# Nanobody replacements against a bacterial electron transfer flavoprotein small subunit

The target is the electron transfer flavoprotein small subunit from Bacteria.

Target sequence: MKIIVCIKQVPDTTDIKWTENNTIQREGVESVINPFDVYAIEKALQIKKALDDVEITVLTMGPKQAEDILRKAIALGCDSAVLVSDKKFAGADTYATAKTLSSAIKTKLSDFDLIICGQFAVDGDTAQTGPEIAAQLDIPQITYVKNIDRIEEKSMYAQRELEDGIETVKIDFPSLICVVKNFDNLTRPTINGFKKAQNLEIENLSMENVGLTPEDVGIKGSPTFVSKAFRPLKNREACVFVENSDELLAKIKEFGGIV

Starting nanobody, numbered sequentially along the chain: QVQLQESGGGLVQAGGSLRLSCAASGTLSRGYRMGWYRQAPGKEREFVATISRAGWANYADSVKGRFTISRDNAKNTVYLQMNSLKPEDTAVYYCAVLRRGRGSLRYDPEYWGQGTQVTVSS

In silico complex, binder last:
């Protein structure tokens, strides 16, 4: 069985420092695996413990330093890692990100049975990357997955967490699931896992390696209108300036997704 | 053990079209790709196209836009539609079943057909 786990690097925001000018300093903030994606890794590891002949490939899109989270996933027990990285990917929205990851999967990892994603991200963007990947691949998906009941040769049974209860759903491979937080004991890295993580060569896939053009990726590949960043004026630097109230309202609607 | 049977080769004028078929028999793993390779006289066997179980295709640059690979999973059959044929497309066309090794991103042929001749006259 071949499993892909999509993971995202997010800033570790537990350290907040104040400058002499009463501004927030974020220098030296380390990057970590998105905590919801840790549950995706754990679900993949549970499947690997329960079945024979499971390969887990961890996949991320990001800059070169995103290799750090891939090595952390290998240390936990994932088998191989793929970095999707290109300067042209900068400024990608959720659609462009999902298109880029889906193209990498289609060209290099098309023998998968299951993709596992975290349902949410903690970096302030509600990224629907999992559902967008499933749409781009035209494969069935299950969201809000809490537990996996059983795995068969061509399908699986998963439990969804709903407001009014739990639903058991059957899904045929190849498929994608988005997992939610669970109170399971998380797997810890092993000594052999750390050694493998240190020595593993992580293959980098560029825009050309995945068969995309500059128009498909990054800002250019993002159909959503990318507005200027809006920041509090009192805190300092890099403010987004608008010329009038109508322009401000349009930016808020677009940036916040209100329209 | 997998056996591959190609058909649909022949002689065609430049600019013409041919459709190749390849039926696979035996047990295939759930994650295999099927593909086409070709070998011109005095040359090495070269990649033409592959297709995944889900229908995602890859092509050699020399055939992009002219050739289309497709598959019928119920019949374990792969097809190669060859349009706008050129004399340079003259070769023996081989069907293959491809697999990816653990930890590799490369799909390698594991099983081969006997080949079918395609000849494009100028």
């Amino acid at each position: 069985m071949k499993i892909i786990v999509c993971i995202k690097q997010v800033p570790d925001t537990t350290d907040i420092k104040w400058t002499e000018n009463n501004t927030i300093q974020r220098e030296g903030v380390e990057s970590v695996i998105n905590p919801f994606d840790v549950y995706a890794i754990e679900k993949a590891l549970q499947i690997k413990k329960a079945l024979d002949d499971v390969e887990i490939t961890v996949l991320t899109m990001g800059p070169k330093q995103a290799e750090d989270i891939l090595r952390k996933a290998i240390a936990l027990g994932c088998d191989s890692a793929v970095l999707v990285s290109d300067k042209k990917f900068a400024g990608a929205d959720t659609y462009a990100t999902a298109k880029t990851l889906s193209s990498a999967i289609k060209t290099k990892l098309s023998d998968f049975d299951l993709i596992i994603c975290g349902q949410f991200a903690v970096d302030g963007d509600t990224a629907q990357t999992g559902p967008e990947i499933a749409a781009q691949l035209d494969i069935p998906q299950i969201t809000y997955v809490k537990n996996i009941d059983r795995i068969e040769e061509k399908s699986m049974y998963a439990q969804r967490e709903l407001e009014d209860g739990i639903e058991t759903v059957k899904i045929d491979f190849p498929s994608l699931i988005c997992v939610v937080k669970n109170f399971d004991n998380l797997t810890r890295p092993t000594i052999n896992g750390f050694k493998k993580a240190q020595n593993l060569e992580i293959e980098n896939l560029s825009m050309e390696n995945v068969g995309l053009t500059p128009e498909d990726v990054g800002i250019k590949g993002s159909p959503t209108f990318v507005s200027k960043a809006f920041r509090p004026l009192k805190n300092r630097e890099a403010c987004v300036f608008v010329e009038n109230s109508d322009e401000l309202l349009a930016k808020i609607k677009e940036f916040g997704g209100i329209v | 053990q997998v056996q591959l049977q190609e058909s649909g080769g022949g002689l065609v004028q430049a600019g013409g079209s041919l459709r190749l078929s390849c039926a696979a028999s035996g047990t295939l793993s759930r994650g295999y790709r099927m593909g086409w390779y070709r070998q011109a006289p005095g040359k090495e066997r070269e990649f033409v196209a592959t297709i995944s179980r889900a229908g995602w295709a890859n092509y050699a640059d020399s055939v992009k836009g002219r050739f289309t690979i497709s598959r019928d999973n119920a019949k374990n059959t792969v097809y190669l539609q060859m349009n706008s044929l050129k004399p340079e497309d003259t070769a023996v066309y081989y069907c293959a079943v491809l697999r990816r090794g653990r930890g590799s991103l490369r799909y390698d042929p594991e099983y081969w057909g006997q080949g079918t001749q395609v000849t494009v006259s100028s």

All structures and binding effects described here come from computer modelling, scored on the predicted interface; none has been measured.

## CDR1 and CDR3 at the acidic and hydrophobic surfaces

The first round combines R30L in CDR1 with G103R and L105D in CDR3. The computed annotation for R30L + G103R + L105D: strongly affinity-reducing. The starting design therefore remains the reference. In it, binder R30 forms a salt bridge with target D113 and hydrogen-bonds to the backbone of E153. G103 makes a backbone hydrogen bond to E55, and L105 packs on V82, K108, L109, E203 and L205. With the three replacements, the model no longer settles on a docked arrangement, so no new contacts can be read. Losing the positive charge at 30 and placing a charge in the largely hydrophobic contact at 105 may both contribute, but the round cannot separate them.

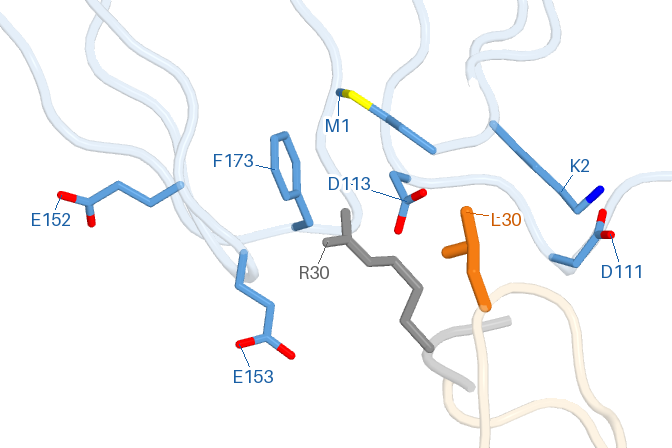
Close-up of R30L laid onto the earlier design's pose, with the old side chain gray, the new one orange and target residues, including K2, D113 and E153, in blue. The close-ups each come from a single predicted structure, whose polar contacts are dashed; the description keeps to bonds found in a majority of the models.

## CDR2 at position 54

The next round makes a single replacement in CDR2, A54L. A54L appears beneficial to binding in the prediction, and the design carrying it becomes the reference. A54 has no steady contact with the target, whereas L54 packs on target P174. The larger hydrophobic side chain probably accounts for this new contact. Elsewhere in the model, R100 gains a salt bridge with E55, R102 gains one with D53, and Y107 adds a hydrogen bond to the backbone of K108. W56 stops packing on I139.

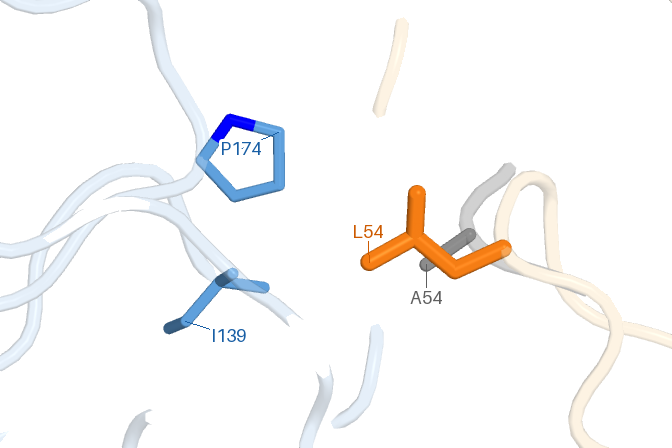
Close-up of A54L with target residues I139 and P174.

## CDR3 at positions 105 and 107

Y107W replaces one aromatic residue with another near the end of CDR3. When you put Y107W into the binder, predicted affinity for the target holds, and the reference is unchanged. Y107 packs on K108 and D111, and hydrogen-bonds to the side chains of S110 and D111 and to the backbone of K108, S110 and D111. W107 keeps only the hydrogen bond to the K108 backbone and the packing on D111. Retaining a large aromatic side chain may offset the lost polar contacts. R102 also no longer sits near the like-charged K48.

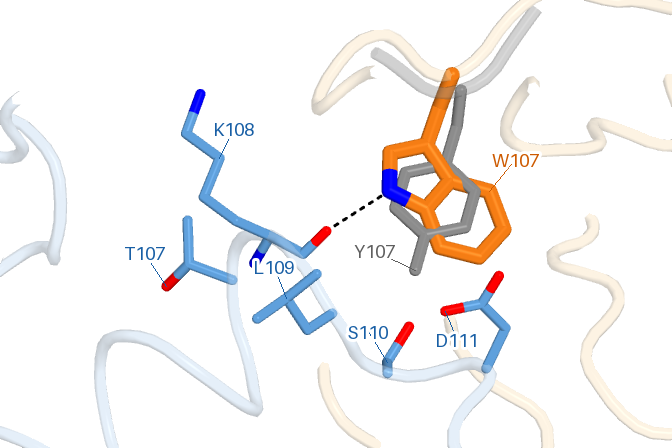
Close-up of Y107W with target residues K108, S110 and D111.

L105Y is the next replacement, two residues earlier in the loop. Predicted binding to the target after L105Y: reduced, tentatively. The reference stays as it is. Y105 still packs on V82, K108, L109 and E203, and gains a hydrogen bond to the backbone of A81, but it loses L205. Binder R53 also begins to pack on P174. The contact list alone does not explain the decline; the tyrosine's greater bulk may suit this position poorly.

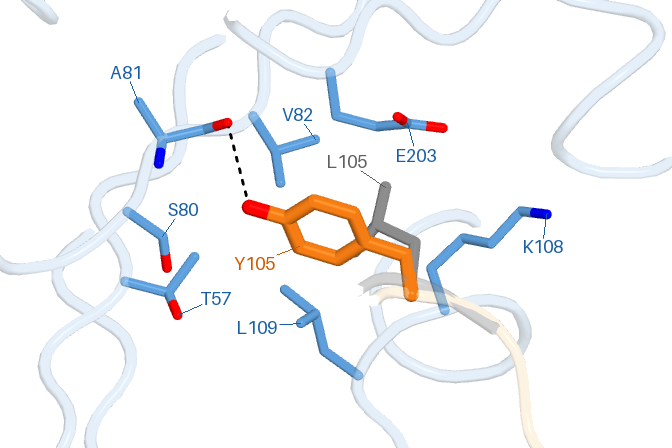
Close-up of L105Y with target residues A81, V82, K108, L109 and E203.

Another round joins L28I in CDR1 with L98E and Y107W in CDR3. Following L28I + L98E + Y107W, predicted binding to the target is essentially unaltered, and the reference is kept. Positions 28 and 98 have no steady target contact before or after, which probably explains their tolerance. W107 makes the same reduced set of contacts as in the Y107W round. R100 gains packing on L109, while R33 loses its hydrogen bond to S110 and R102 moves away from K48.

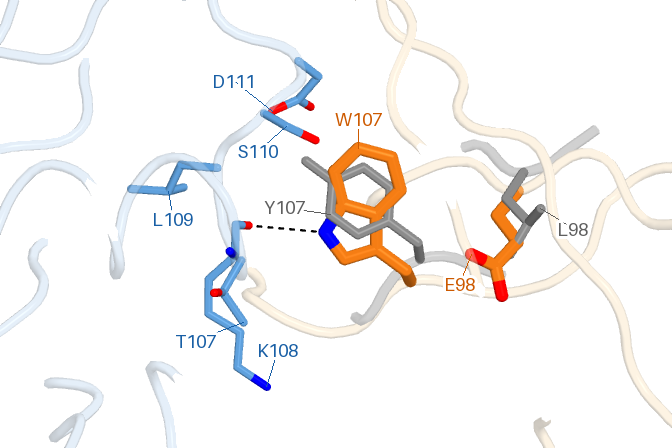
Close-up of Y107W + L98E with target residues K108, L109, S110 and D111.

## CDR2 at positions 54 and 56, and CDR1 at positions 30 and 31

The replacements L54F and W56E change two neighboring contact residues in CDR2 together. The computed annotation for L54F + W56E: affinity-neutral. The reference does not change. L54 packs on P174, and W56 packs on K106, S110, F112 and L137. In the new model, F54 leaves P174 and packs on K106, S110, F112 and I139, while E56 retains only K106. The phenylalanine may thus compensate for the lost tryptophan, though neither replacement is tested alone. R53 gains hydrogen bonds to the backbone of S110 and F112. R33 exchanges its hydrogen bond to S110 for one to the T107 backbone, and Y107 loses its bond to the D111 backbone.

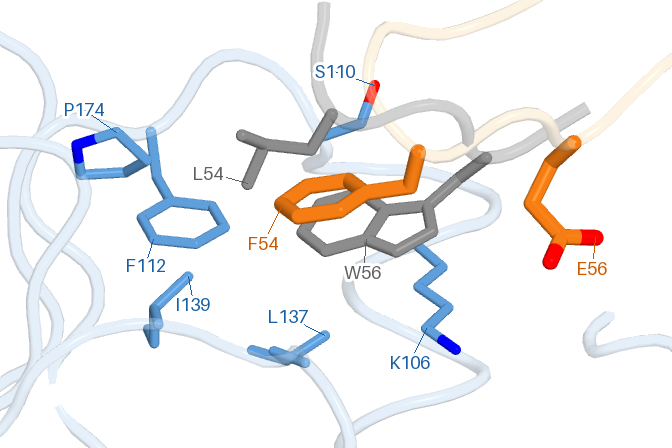
Close-up of L54F + W56E with target residues K106, S110, F112, L137, I139 and P174.

R30A and G31I then alter adjacent CDR1 residues. R30A + G31I appears detrimental to binding in the prediction, so the reference is retained. A30 loses both the salt bridge with D113 and the hydrogen bond to the E153 backbone. G31 only grazes D111, and I31 makes no steady contact. R53 gains a hydrogen bond to the F112 backbone and packing on P174, evidently without restoring the predicted affinity. Removing a positive charge beside target acids is a likely cause, but the pair leaves the share of each replacement open.

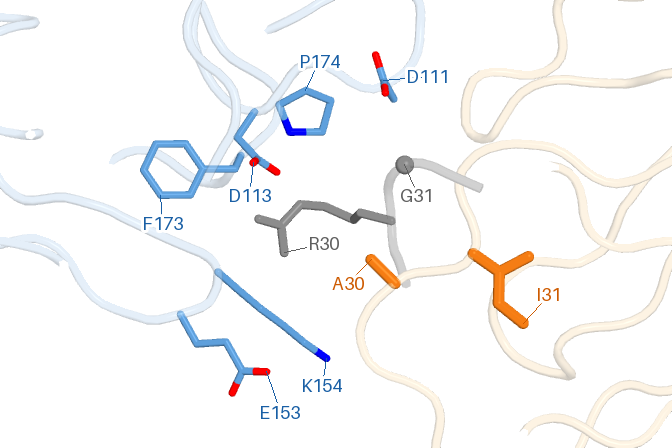
Close-up of R30A + G31I with target residues D111, D113, E153 and P174.

## The CDR3 arginines and their neighbors

R102T exchanges a long, charged CDR3 side chain for a short, neutral one. When you put R102T into the binder, predicted affinity for the target falls, and the reference stays in place. R102 forms salt bridges with D53 and D79, hydrogen-bonds to the backbone of V54 and packs on E55. T102 keeps only the packing on E55. The loss of charge opposite these acids probably outweighs any relief from moving away from K48.

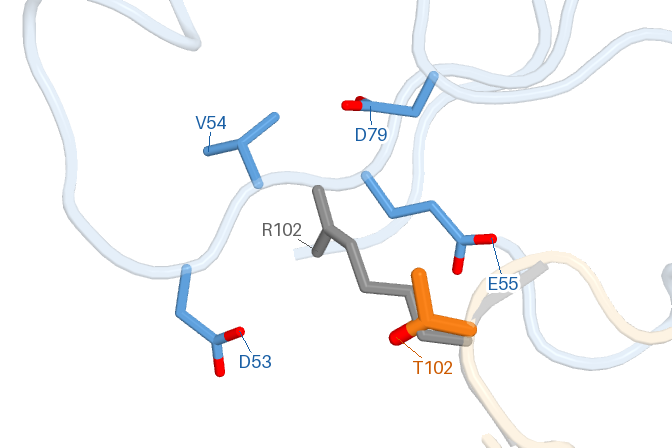
Close-up of R102T with target residues D53, V54, E55 and D79.

R102Q, L105G and Y107T come together in the next round. Predicted binding to the target after R102Q + L105G + Y107T: sharply reduced, though tentatively assigned. The reference remains. The replacements remove the arginine's charge, the leucine's hydrophobic side chain and the tyrosine's aromatic ring, all of which contact the target in the reference. The model finds no dependable docked arrangement for the result. Loss of this combined chemistry is a plausible reason, but no single replacement can be held responsible.

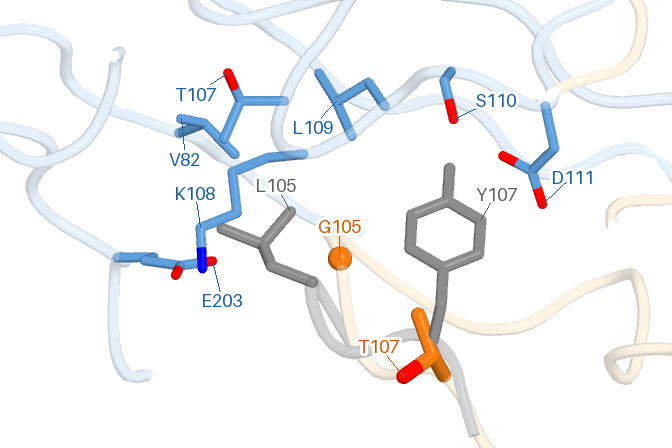
Close-up of Y107T + L105G with target residues V82, K108, L109, S110, D111 and E203.

L105V and Y107W form the next pair. Following L105V + Y107W, predicted binding to the target is enhanced, and this design becomes the new reference. V105 packs only on K108 and E203, fewer residues than L105 touches. W107 again hydrogen-bonds to the K108 backbone and packs on D111. R100 gains packing on L109, and R102 is no longer near K48. Because Y107W alone is predicted to be neutral in the same background, the smaller valine may be the helpful part, although the benefit could depend on the pair.

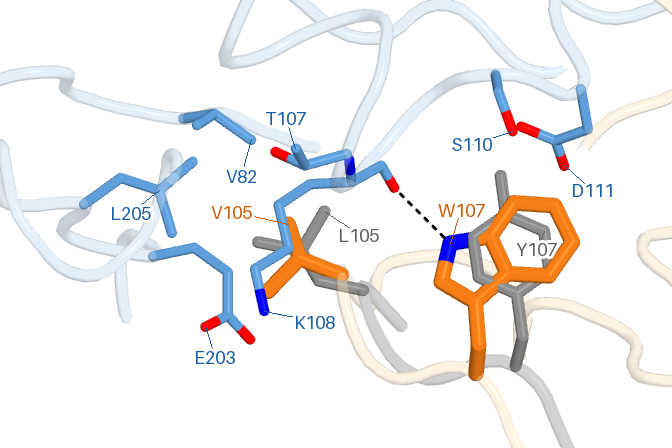
Close-up of L105V + Y107W with target residues V82, K108, D111, E203 and L205.

R100E reverses the charge of a central CDR3 residue. The computed annotation for R100E: strongly affinity-reducing. The reference is kept. R100 forms salt bridges with E55 and D111 and packs on L109 and D111. In a shifted pose, E100 instead packs on K108 and hydrogen-bonds to S110 and to the backbone of L109 and S110. The new contacts do not make up for the change in the prediction, probably because a negative charge cannot replace arginine's pairing with target acids. R30 gains a salt bridge with D111, and G101 and G103 make backbone hydrogen bonds to K108, while R102 loses its salt bridge with D53.

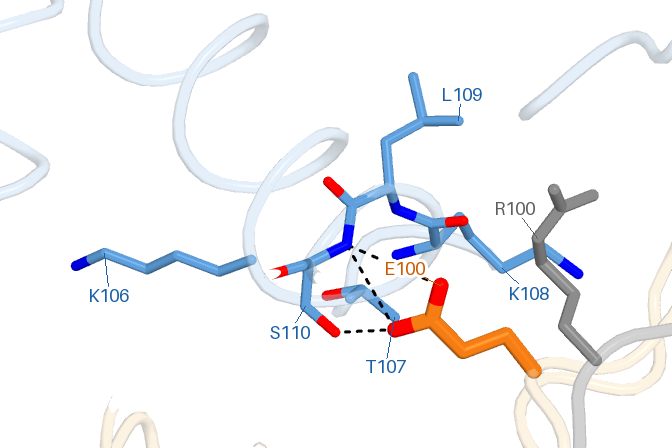
Close-up of R100E, with the earlier binder laid onto the new pose, and target residues K106, K108, L109 and S110.

V105Y returns to position 105, now in the background containing W107. V105Y appears strongly detrimental to binding in the prediction, leaving the reference unchanged. V105 packs on K108 and E203. Y105 packs on V82, L109 and E203, and hydrogen-bonds to the backbone of A81. Despite this broader contact, R100 loses its packing on L109 and D111 and comes near the like-charged K2. As with L105Y, the tyrosine's bulk is a possible reason.

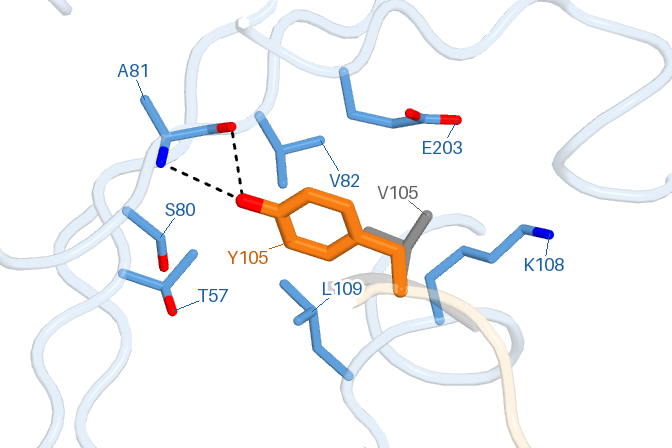
Close-up of V105Y with target residues A81, V82, K108, L109 and E203.

## CDR1 at position 31, with CDR2 and CDR3 neighbors

G31R in CDR1, S52A in CDR2 and G101R in CDR3 are introduced together. When you put G31R + S52A + G101R into the binder, predicted affinity for the target rises, and the result becomes the reference. G31 barely meets D111, but R31 forms a salt bridge with D113, hydrogen-bonds to the D111 backbone and packs on K2. The added positive charge near D113 is a likely contributor. Position 52 only skims S110 before and after, and position 101 has no steady contact in either model. N58 also gains a hydrogen bond to T107, while R100 and R102 come near the like-charged K2.

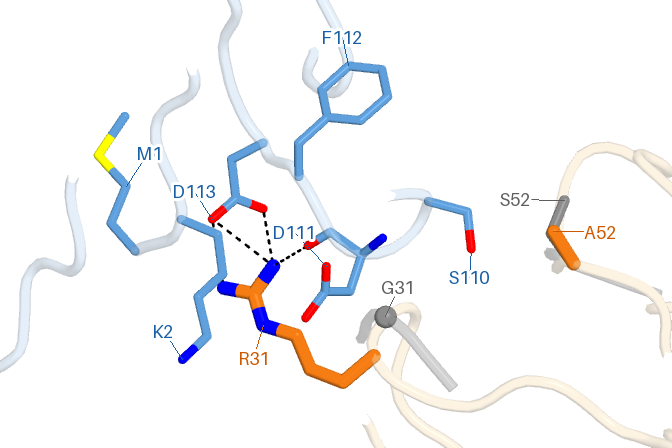
Close-up of G31R + S52A with target residues K2, S110, D111 and D113.

R31I then tests position 31 on its own. Predicted binding to the target after R31I: reduced, tentatively. The reference therefore keeps R31. I31 has no steady target contact, so the salt bridge, the backbone hydrogen bond and the packing on K2 all disappear. N58 loses its hydrogen bond to T107. Y32 packs on D111 and R53 hydrogen-bonds to the F112 backbone, but these gains do not preserve the prediction. An uncharged isoleucine probably cannot replace arginine's attraction to D113.

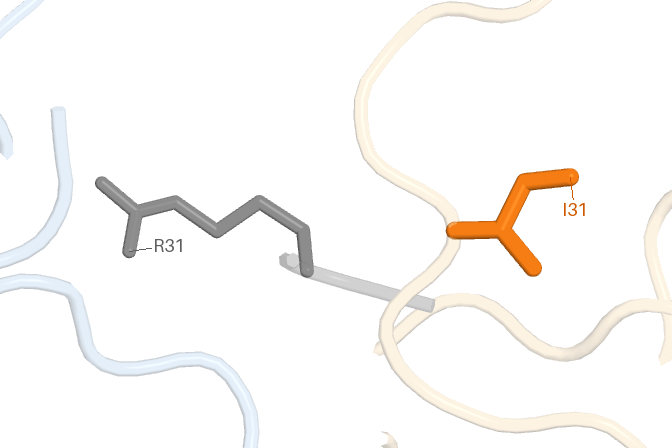
Close-up of R31I, with the earlier binder laid onto the new pose and no target residue close enough to be drawn.

## CDR2 at position 58 and CDR3 at position 103

N58V in CDR2 is paired with G103A in CDR3. Following N58V + G103A, predicted binding to the target is essentially unaltered, and the reference stands. N58 hydrogen-bonds to T107 and packs on it; V58 keeps the packing only. A103 preserves the backbone hydrogen bond to E55 made by G103, and R102 gains a salt bridge with E55. The small size of alanine may explain why position 103 tolerates it.

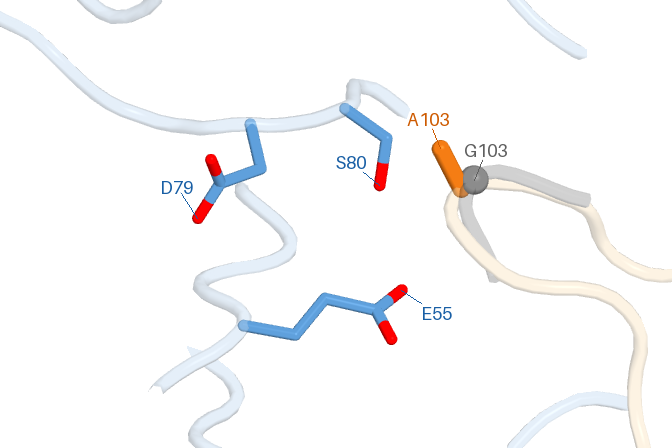
Close-up of G103A with target residues E55, D79 and S80.

## The resulting design

The overall best is the design that combines G31R, S52A, A54L, G101R, L105V and Y107W. Its predicted binding is far better than that of the starting nanobody, and its modelled pose is well defined.

Final sequence: QVQLQESGGGLVQAGGSLRLSCAASGTLSRRYRMGWYRQAPGKEREFVATIARLGWANYADSVKGRFTISRDNAKNTVYLQMNSLKPEDTAVYYCAVLRRRRGSVRWDPEYWGQGTQVTVSS

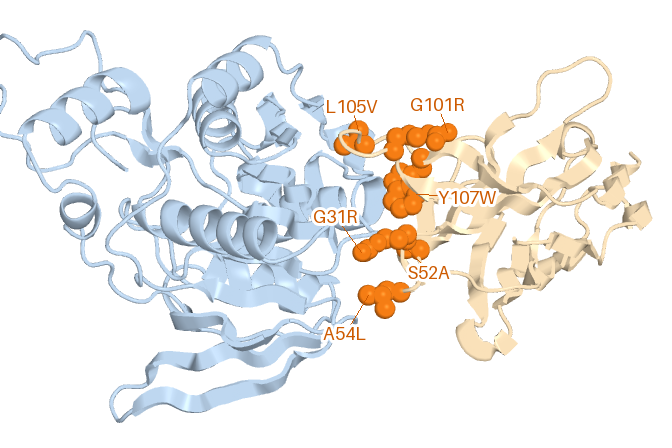
The whole final complex, with the target pale blue, the binder pale orange and the side chains that differ from the start shown as orange spheres.

## What this target wants from a binder

The predictions favor positive side chains opposite the target's acidic residues. At binder positions 100 and 102, arginine is the best choice tried: R100E and R102T each lower predicted binding alone. Arginine is also favored over isoleucine at 31, where R31I isolates the difference, but its advantage over the original glycine is seen only alongside S52A and G101R. R30 is worth keeping for its salt bridge with D113, although both of its replacements come with other changes.

Hydrophobic contacts need the right size. Leucine at 54 is favored over alanine and reaches P174. At 105, a compact valine looks best, at least beside W107; tyrosine is disfavored in both backgrounds, and aspartate and glycine appear only in combinations with much poorer predictions. At 107, tyrosine and tryptophan score alike in a direct comparison, so a large aromatic residue is a sensible choice, while threonine's effect is not isolated.

Other positions look more forgiving. W56 makes broad contacts, yet W56E is neutral when paired with L54F. The hydrogen bond from N58 seems dispensable when N58V accompanies G103A, and position 103 accepts alanine in that pair; arginine there is tested only within a poor combination. The main things to avoid are negative charge at 100, lost positive charge at 102 or 31, and a bulky tyrosine at 105. A longer contact list is not a reliable guide, since V105 touches fewer target residues than the tyrosine that is predicted to bind less well.